Student: One target tyrosine stands out at this site, lying on a strand with both a binder phenylalanine and an asparagine against it. The target is an archaeal protein tyrosine phosphatase from Nitrososphaeria, possibly just one domain of it, and the binder is a nanobody.

Target: MRDRLRSSFYITSHVSPYKTSYKAIYIFNYKWKIEDKLSMSRAGELGRLIRGIMTDRPYNFSWFTEEIAASGRPVNKDQLEWLVKNGIKAIISLTEERLPSKFIEGLGIEYIHYPLIDHEEPSVEQLVELVNLIDQYLKMGKPVLIHCAAGLGRTGTLLASYLVLKKGFNANEAIREVRMKRPGSIEPCQENAVRLLEEYIKINRIK

Starting nanobody: DVQLQASGGGSVQAGGSLRLSCVASQNISIFVEMGWYRQVPGSQRERVALIFNNGEGYAGSVEGRFTISRDNAKNSIYLQMNNLKPEDSAVYYCRAWRRKDYWGQGTQVTVSS

In silico complex, binder last:
Amino acid sequence: MRDRLRSSFYITSHVSPYKTSYKAIYIFNYKWKIEDKLSMSRAGELGRLIRGIMTDRPYNFSWFTEEIAASGRPVNKDQLEWLVKNGIKAIISLTEERLPSKFIEGLGIEYIHYPLIDHEEPSVEQLVELVNLIDQYLKMGKPVLIHCAAGLGRTGTLLASYLVLKKGFNANEAIREVRMKRPGSIEPCQENAVRLLEEYIKINRIK
Amino acid sequence: DVQLQASGGGSVQAGGSLRLSCVASQNISIFVEMGWYRQVPGSQRERVALIFNNGEGYAGSVEGRFTISRDNAKNSIYLQMNNLKPEDSAVYYCRAWRRKDYWGQGTQVTVSS
Repeated sequence: MRDRLRSSFYITSHVSPYKTSYKAIYIFNYKWKIEDKLSMSRAGELGRLIRGIMTDRPYNFSWFTEEIAASGRPVNKDQLEWLVKNGIKAIISLTEERLPSKFIEGLGIEYIHYPLIDHEEPSVEQLVELVNLIDQYLKMGKPVLIHCAAGLGRTGTLLASYLVLKKGFNANEAIREVRMKRPGSIEPCQENAVRLLEEYIKINRIK
Repeated sequence: DVQLQASGGGSVQAGGSLRLSCVASQNISIFVEMGWYRQVPGSQRERVALIFNNGEGYAGSVEGRFTISRDNAKNSIYLQMNNLKPEDSAVYYCRAWRRKDYWGQGTQVTVSS
């Protein structure tokens, strides 16, 4: 896990050229603080916290499509304000805990908290619900941010599920597309969730 | 067919609270999402709150003041509205979605200065 996150962060070529060289920010990785609290991914989560404090935007932010963006967890109100200034109208938060209301109040964005268990595969039902929610925002003309802790595992799985359900990708194509745009996305166990979703569609003819 | 019945509206002074209820004629676990919408005359119906089996969300204008909840045993969802403001005055509608929309009858909320 640490190696995957470190590798993904190192290959941040999808970061805007204007804000180039996130390699330097990678050095400010404060991985150990989150590890001490959660006893989970030590270096990766602490590093995301430190990088979040050092930048004006959420860690690992990028546009996946013209209307769907992805990132790690926003850590303060300034980052939420940055998201609003950059066109985000809705946030789907996949972390176990909500973002504090004080970060969100007064910004005029819709905030959805839909916790998914970290490092586990989501159920087909959860993925269908979340993809339909994304589709609703797109039909409303509201660019949407999807985030989890790093913006890679749970977030990547949901992005791949969106491609399968709404863009006609098969599971392997969707996973490759997400990983190409967001290196390090989708843990091995989460690949299975995307494959199960594809099979569910074939059996149930879901649109 | 699904019937949704909303209740709990009324008149209250600014700063007050109300709790809306929406009772479904069927087990609410079958819906992909449920929620509350509101409408003032001459305007489009706007989304106030959503609830899923495993998540919930709010419009920015009500964040921190309103809380949506569900009780599967009573086939009901609720909207607790605190610190009400005159701009919260509207007809509130319950919605459920599974392949198509189901709408309840509105319940009037009036917040006076």

Tutor: That tyrosine is Y114, with both chains numbered sequentially, without an antibody scheme. The nanobody's CDR2 runs along the target strand from E110 to Y114, beside a helix carrying E125, Q126, E129, L133, Q136 and Y137. CDR1 and framework residues also reach the target. All structures and rankings here come from computation, with nothing measured in an experiment. Every mutation is in the binder and is judged against the reference, the best design so far.

Student: What does E33L do in CDR1?

Tutor: It ranks far lower. E33 hydrogen-bonds to the target's Q136, which leucine's hydrocarbon side chain cannot do. The mutant has no reliable predicted placement, so blaming the missing bond is an inference.

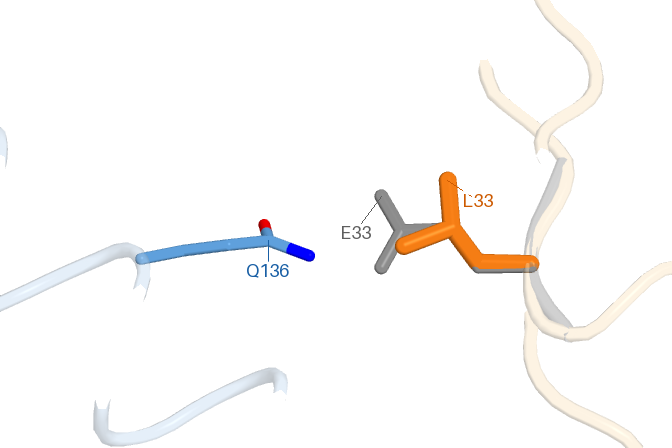
E33L overlaid on the earlier pose near Q136, with the old side chain gray, the new one orange and target residues blue. Dashes in these pictures mark polar contacts in a single prediction; the discussion ignores those that don't recur across predictions.

Student: And G57S, in CDR2?

Tutor: This design also ranks much lower. G57 only grazes the target's Y111 and I112, and with serine the prediction cannot settle on a complex. Glycine may be providing clearance, or a backbone shape that other residues adopt less easily.

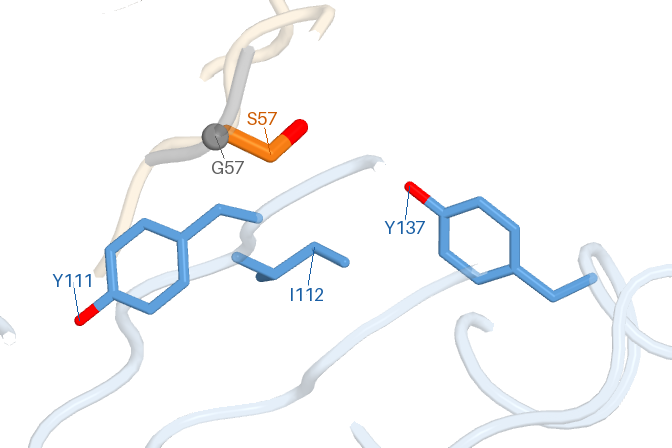
G57S beside target Y111, I112 and Y137.

Student: How does N54H compare?

Tutor: It ranks higher and becomes the reference. In CDR2, N54 rests on the target's Y114 and hydrogen-bonds to the backbone of P115. Histidine gives up that bond, stays against Y114 and reaches Q126, while framework E63 gains packing with the target's S101. A flat ring plausibly covers this patch better than a small amide.

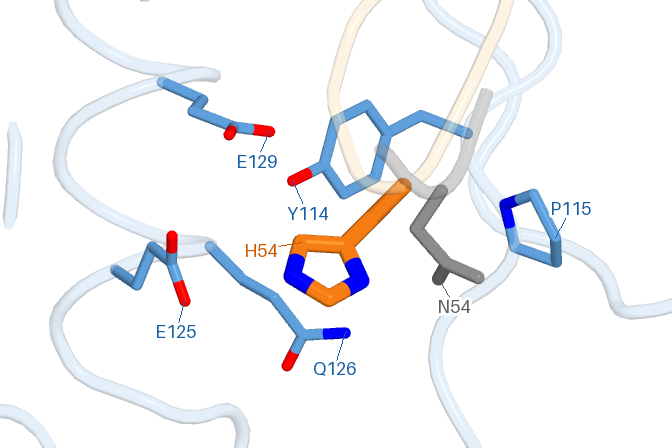
N54H among target Y114, P115, E125, Q126 and E129.

Student: What about its neighbor, with N53K?

Tutor: The ranking rises, so K53 joins H54 in the reference. N53 hydrogen-bonds to the target's E125 and E129, whereas lysine forms a salt bridge with E125. A long, positively charged side chain seems well suited to this acidic stretch of helix.

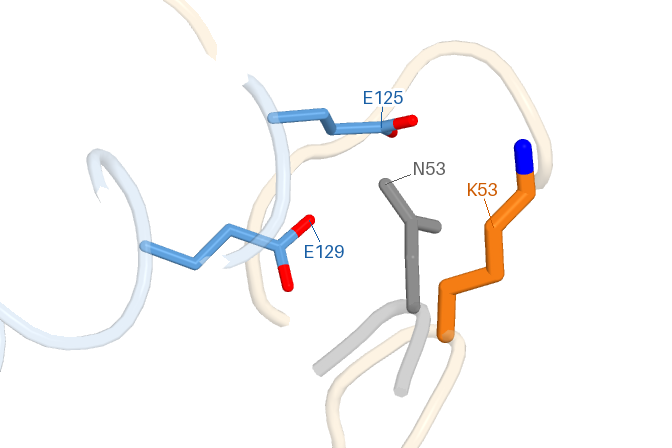
N53K with target E125 and E129.

Student: Where does G55M land?

Tutor: Far below the reference. G55, in CDR2, brushes the target's H113 and Y114, and the methionine version yields no dependable pose. A long side chain may crowd the strand or disturb the bend of the loop.

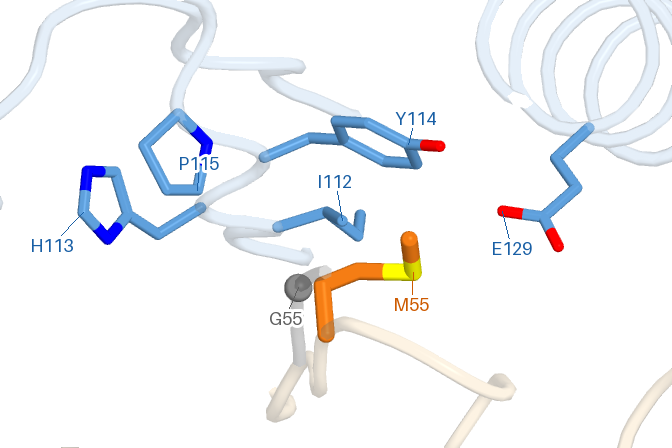
G55M near target H113, Y114 and P115.

Student: Does Y58H change anything?

Tutor: It ranks about level, so Y58 stays. Either residue at this CDR2 position makes a backbone-to-backbone hydrogen bond with the target's Y111. That bond needs no particular ring, which may explain the tolerance.

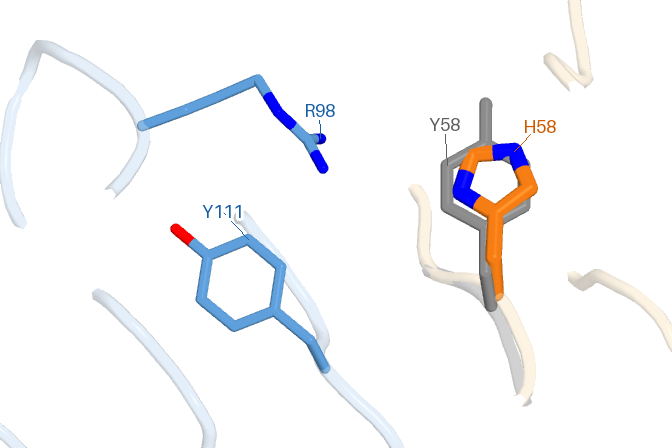
Y58H with target R98 and Y111.

Student: Back in CDR1, how does E33M fare?

Tutor: It ranks far lower. Methionine lies against the target's Q136, but the glutamate's hydrogen bond is gone. Together with the leucine result, this suggests that nonpolar contact is a poor substitute for a polar partner here.

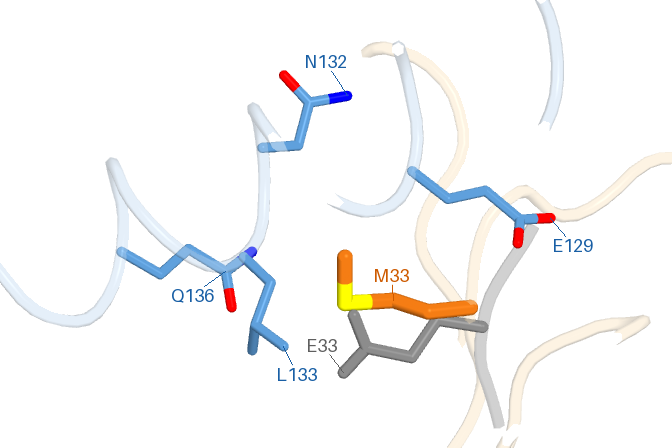
E33M beside target E129, N132, L133 and Q136.

Student: What happens with G57Q?

Tutor: The design drops a long way. Glycine's light touch on the target's Y111 and I112 gives way to a complex too uncertain to interpret. Small serine and longer glutamine both do badly, so perhaps any side chain is a problem.

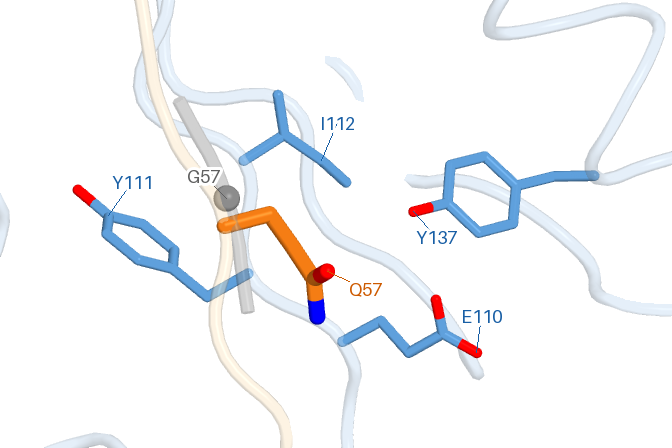
G57Q near target E110, Y111, I112 and Y137.

Student: And F52E?

Tutor: Much lower than the reference. F52, in CDR2, nestles against the target's Y114, E129 and L133, and the mutant cannot be placed with confidence. Glutamate would bring a negative charge into a partly hydrophobic spot next to the target's own E129, a likely mismatch.

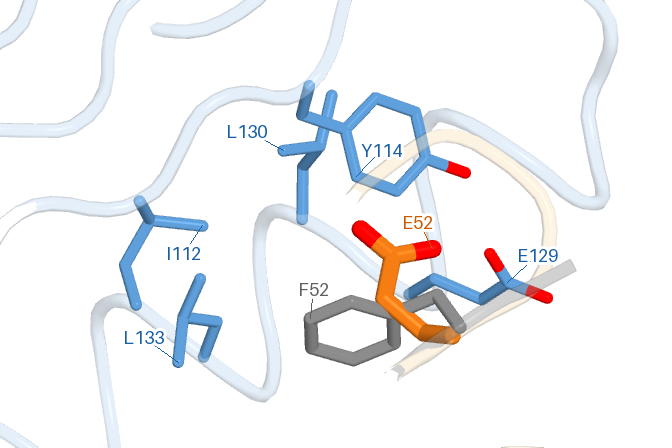
F52E overlaid on the earlier pose, among target I112, Y114, E129 and L133.

Student: What does E56L do?

Tutor: The ranking hardly moves, and E56 is kept. Leucine at this CDR2 position loses the salt bridge to the target's R98 but preserves the backbone hydrogen bond with H113. Elsewhere, framework R47 picks up a hydrogen bond to the target's Y137, a contact also seen in the starting design. The salt bridge appears dispensable.

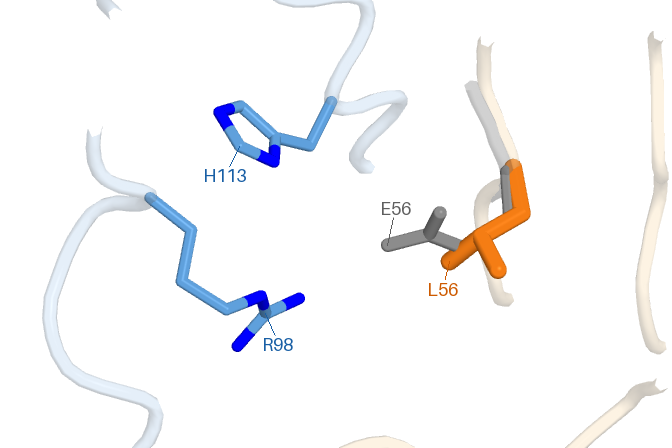
E56L with target R98 and H113.

Student: How about G57P?

Tutor: It ranks far lower. Proline has no stable contact where glycine skims the target's Y111 and I112, and the nanobody shifts. Binder E56 and Y58 lose their backbone bonds to H113 and Y111, and H54 leaves Y114. New contacts, from binder V32 to target V128 and from R47 to Y137, do not compensate. Proline's rigid backbone probably disrupts the pairing with the target strand.

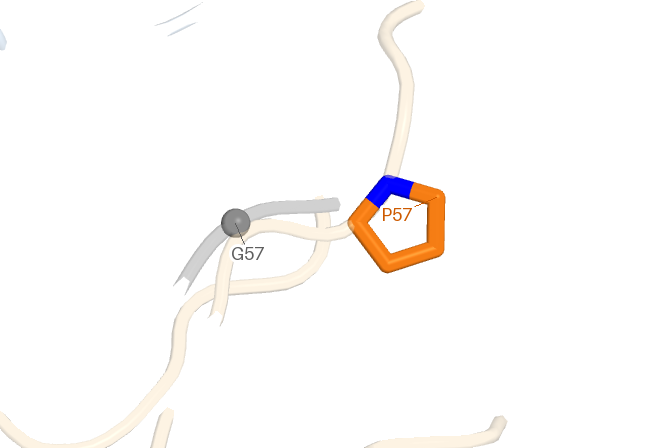
G57P with the old binder overlaid on the new pose, where no target residue is near enough to be drawn.

Student: What comes of H54Y?

Tutor: It roughly ties with the reference, which keeps H54. Tyrosine retains histidine's packing with the target's Y114 and Q126 and adds E125, but the extra contact brings no clear advantage.

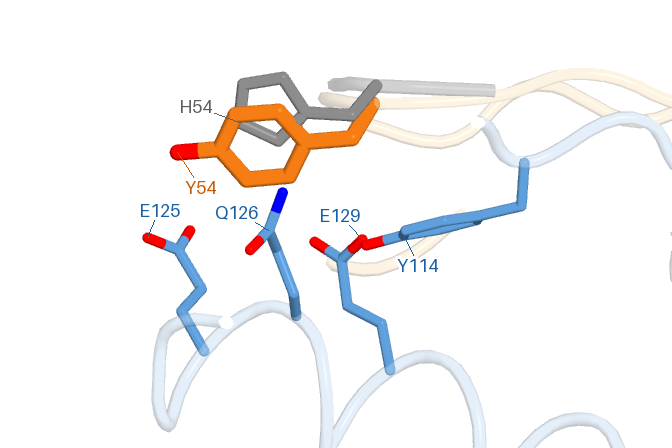
H54Y among target Y114, E125, Q126 and E129.

Student: And H54F?

Tutor: Again the rank is essentially unchanged, and histidine stays. Phenylalanine touches the target's Y114, E125 and Q126, just as tyrosine does. Since histidine, tyrosine and phenylalanine perform alike, the ring itself probably matters more than its polar atoms.

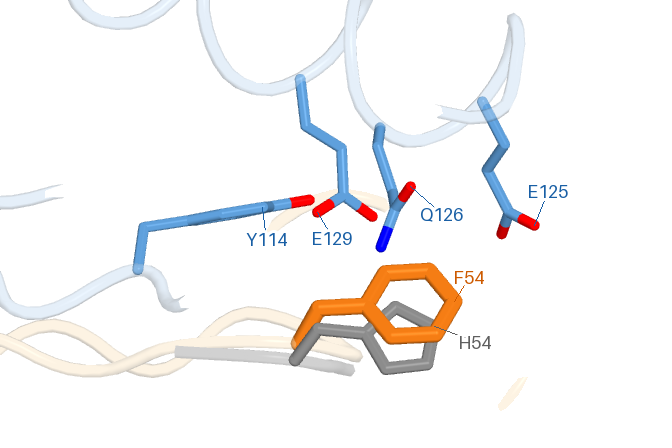
H54F among target Y114, E125, Q126 and E129.

Student: How does Y58R rank?

Tutor: Far lower. The backbone bond from position 58 moves from the target's Y111 to H113 as the nanobody slides into another pose. K53 loses its salt bridge to E125, and H54 trades Y114 and Q126 for E125, while both binder residues form backbone hydrogen bonds to E129. So this side chain matters even though the contact is through the backbone. A ring may help hold the alignment, but the contacts don't show why arginine upsets it.

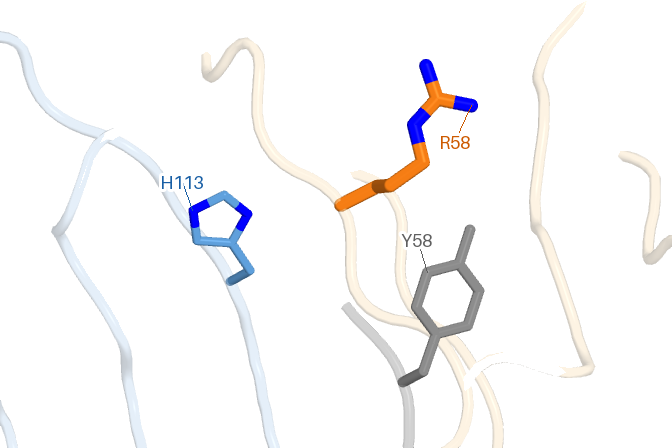
Y58R near target H113, with the old binder overlaid on the new pose.

Student: What about G55Q?

Tutor: This design falls far below the reference. Glycine sits lightly against the target's H113 and Y114, while glutamine leaves the predicted docking unresolved. Polar glutamine and nonpolar methionine share this outcome, which points to size or backbone geometry as the likely cause.

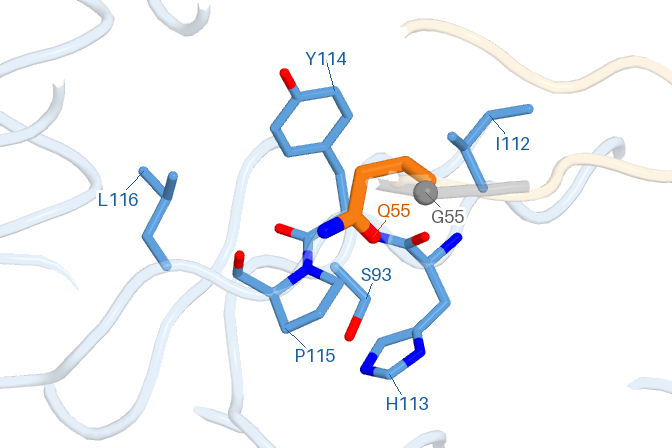
G55Q overlaid on the earlier pose, near target I112, H113, Y114 and P115.

Student: And F52I?

Tutor: It ranks far higher, and I52 enters the reference alongside K53 and H54. Isoleucine keeps the packing with the target's Y114 and E129 but no longer reaches L133. Meanwhile, K53 gains packing against E125 and a hydrogen bond from its backbone to E129, and R47 bonds to Y137. A smaller, branched hydrophobic residue may let the loop settle more closely against the helix.

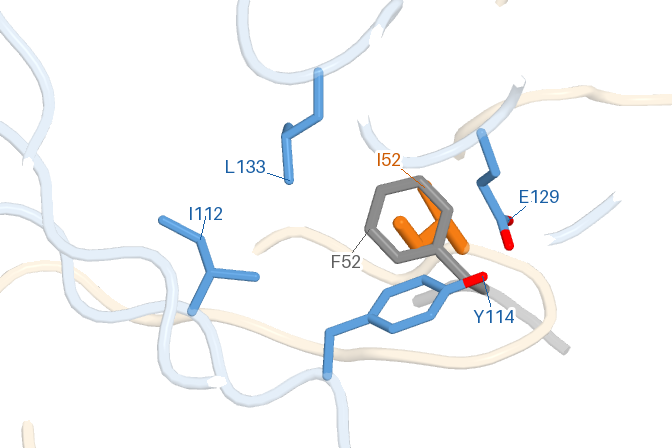
F52I among target I112, Y114, E129 and L133.

Student: What is the effect of K53Y?

Tutor: The two rank about equally, so K53 remains. Tyrosine gives up both the salt bridge and the packing with the target's E125, but it keeps the backbone bond to E129 and leans on that residue. With I52 present, a positive charge seems optional, perhaps because ring packing makes up for it.

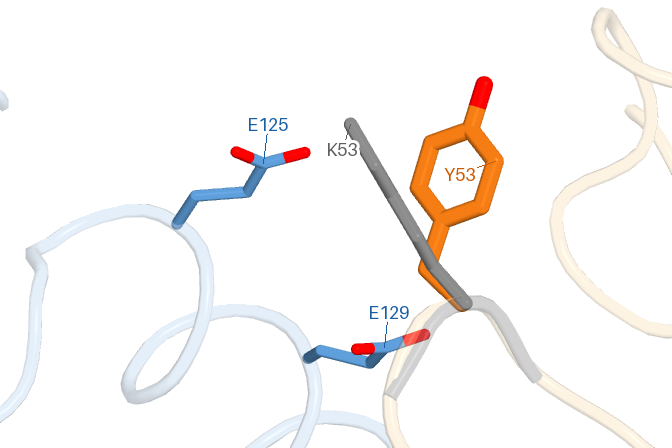
K53Y with target E125 and E129.

Student: How does I52K turn out?

Tutor: It ranks much lower. Isoleucine fits against the target's Y114 and E129, but lysine produces no trustworthy pose, even with that glutamate nearby as a possible partner. Both signs of charge do badly at position 52, suggesting that it needs a nonpolar side chain.

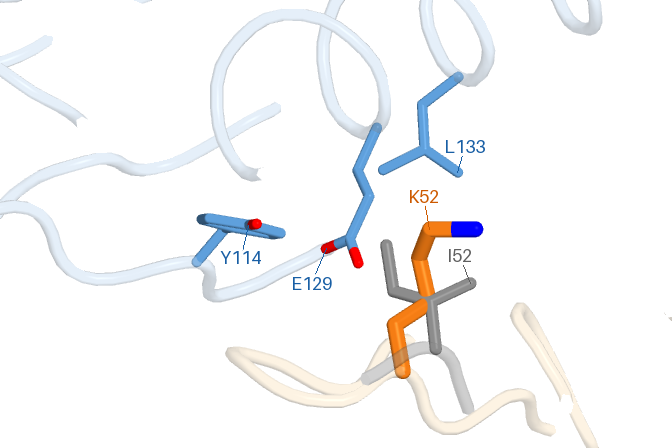
I52K near target Y114, E129 and L133.

Student: Which design is best overall?

Tutor: The one carrying F52I/N53K/N54H. It ranks far higher than the start and has a confidently predicted interface, in which H54 also hydrogen-bonds to the target's Y114 and E129. Whether it really binds is unknown.

Final nanobody: DVQLQASGGGSVQAGGSLRLSCVASQNISIFVEMGWYRQVPGSQRERVALIIKHGEGYAGSVEGRFTISRDNAKNSIYLQMNNLKPEDSAVYYCRAWRRKDYWGQGTQVTVSS

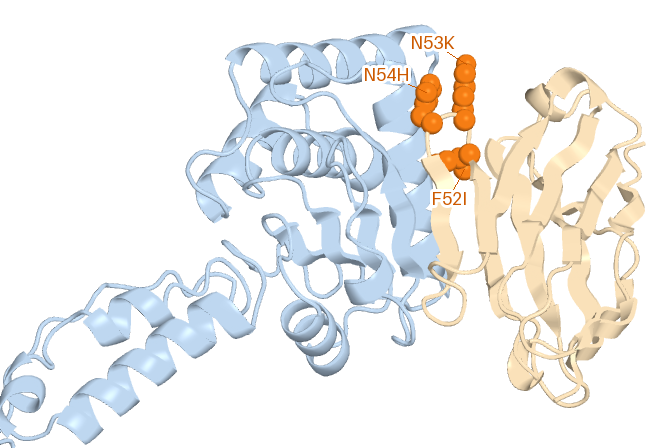
The whole final complex, with the target pale blue, the binder pale orange and the side chains that differ from the start as orange spheres.

Student: So what does this target want from a binder?

Tutor: The predictions favor a CDR2 that pairs with the target strand, through backbone bonds from binder positions 56 and 58 to H113 and Y111, while reaching across to the helix. They favor compact, hydrophobic isoleucine at 52 against the target's Y114 and E129, and a ring at 54 against Y114 and Q126. Lysine or tyrosine suits 53, facing the target's acidic residues. Position 56 accepts glutamate or leucine, and 58 accepts tyrosine or histidine.

Outside that loop, they favor keeping binder E33 as a hydrogen-bond partner for Q136. The framework contributes too, though no mutation tests it: R47 meets the target's E110, Q136 and Y137, G60 bonds to the backbone of G106 and I109, and E63 pairs with R98 and S101.

The changes to avoid, by these predictions, are replacing the binder's glycines at 55 or 57, putting a charge at 52, using a nonpolar residue at 33 and placing arginine at 58.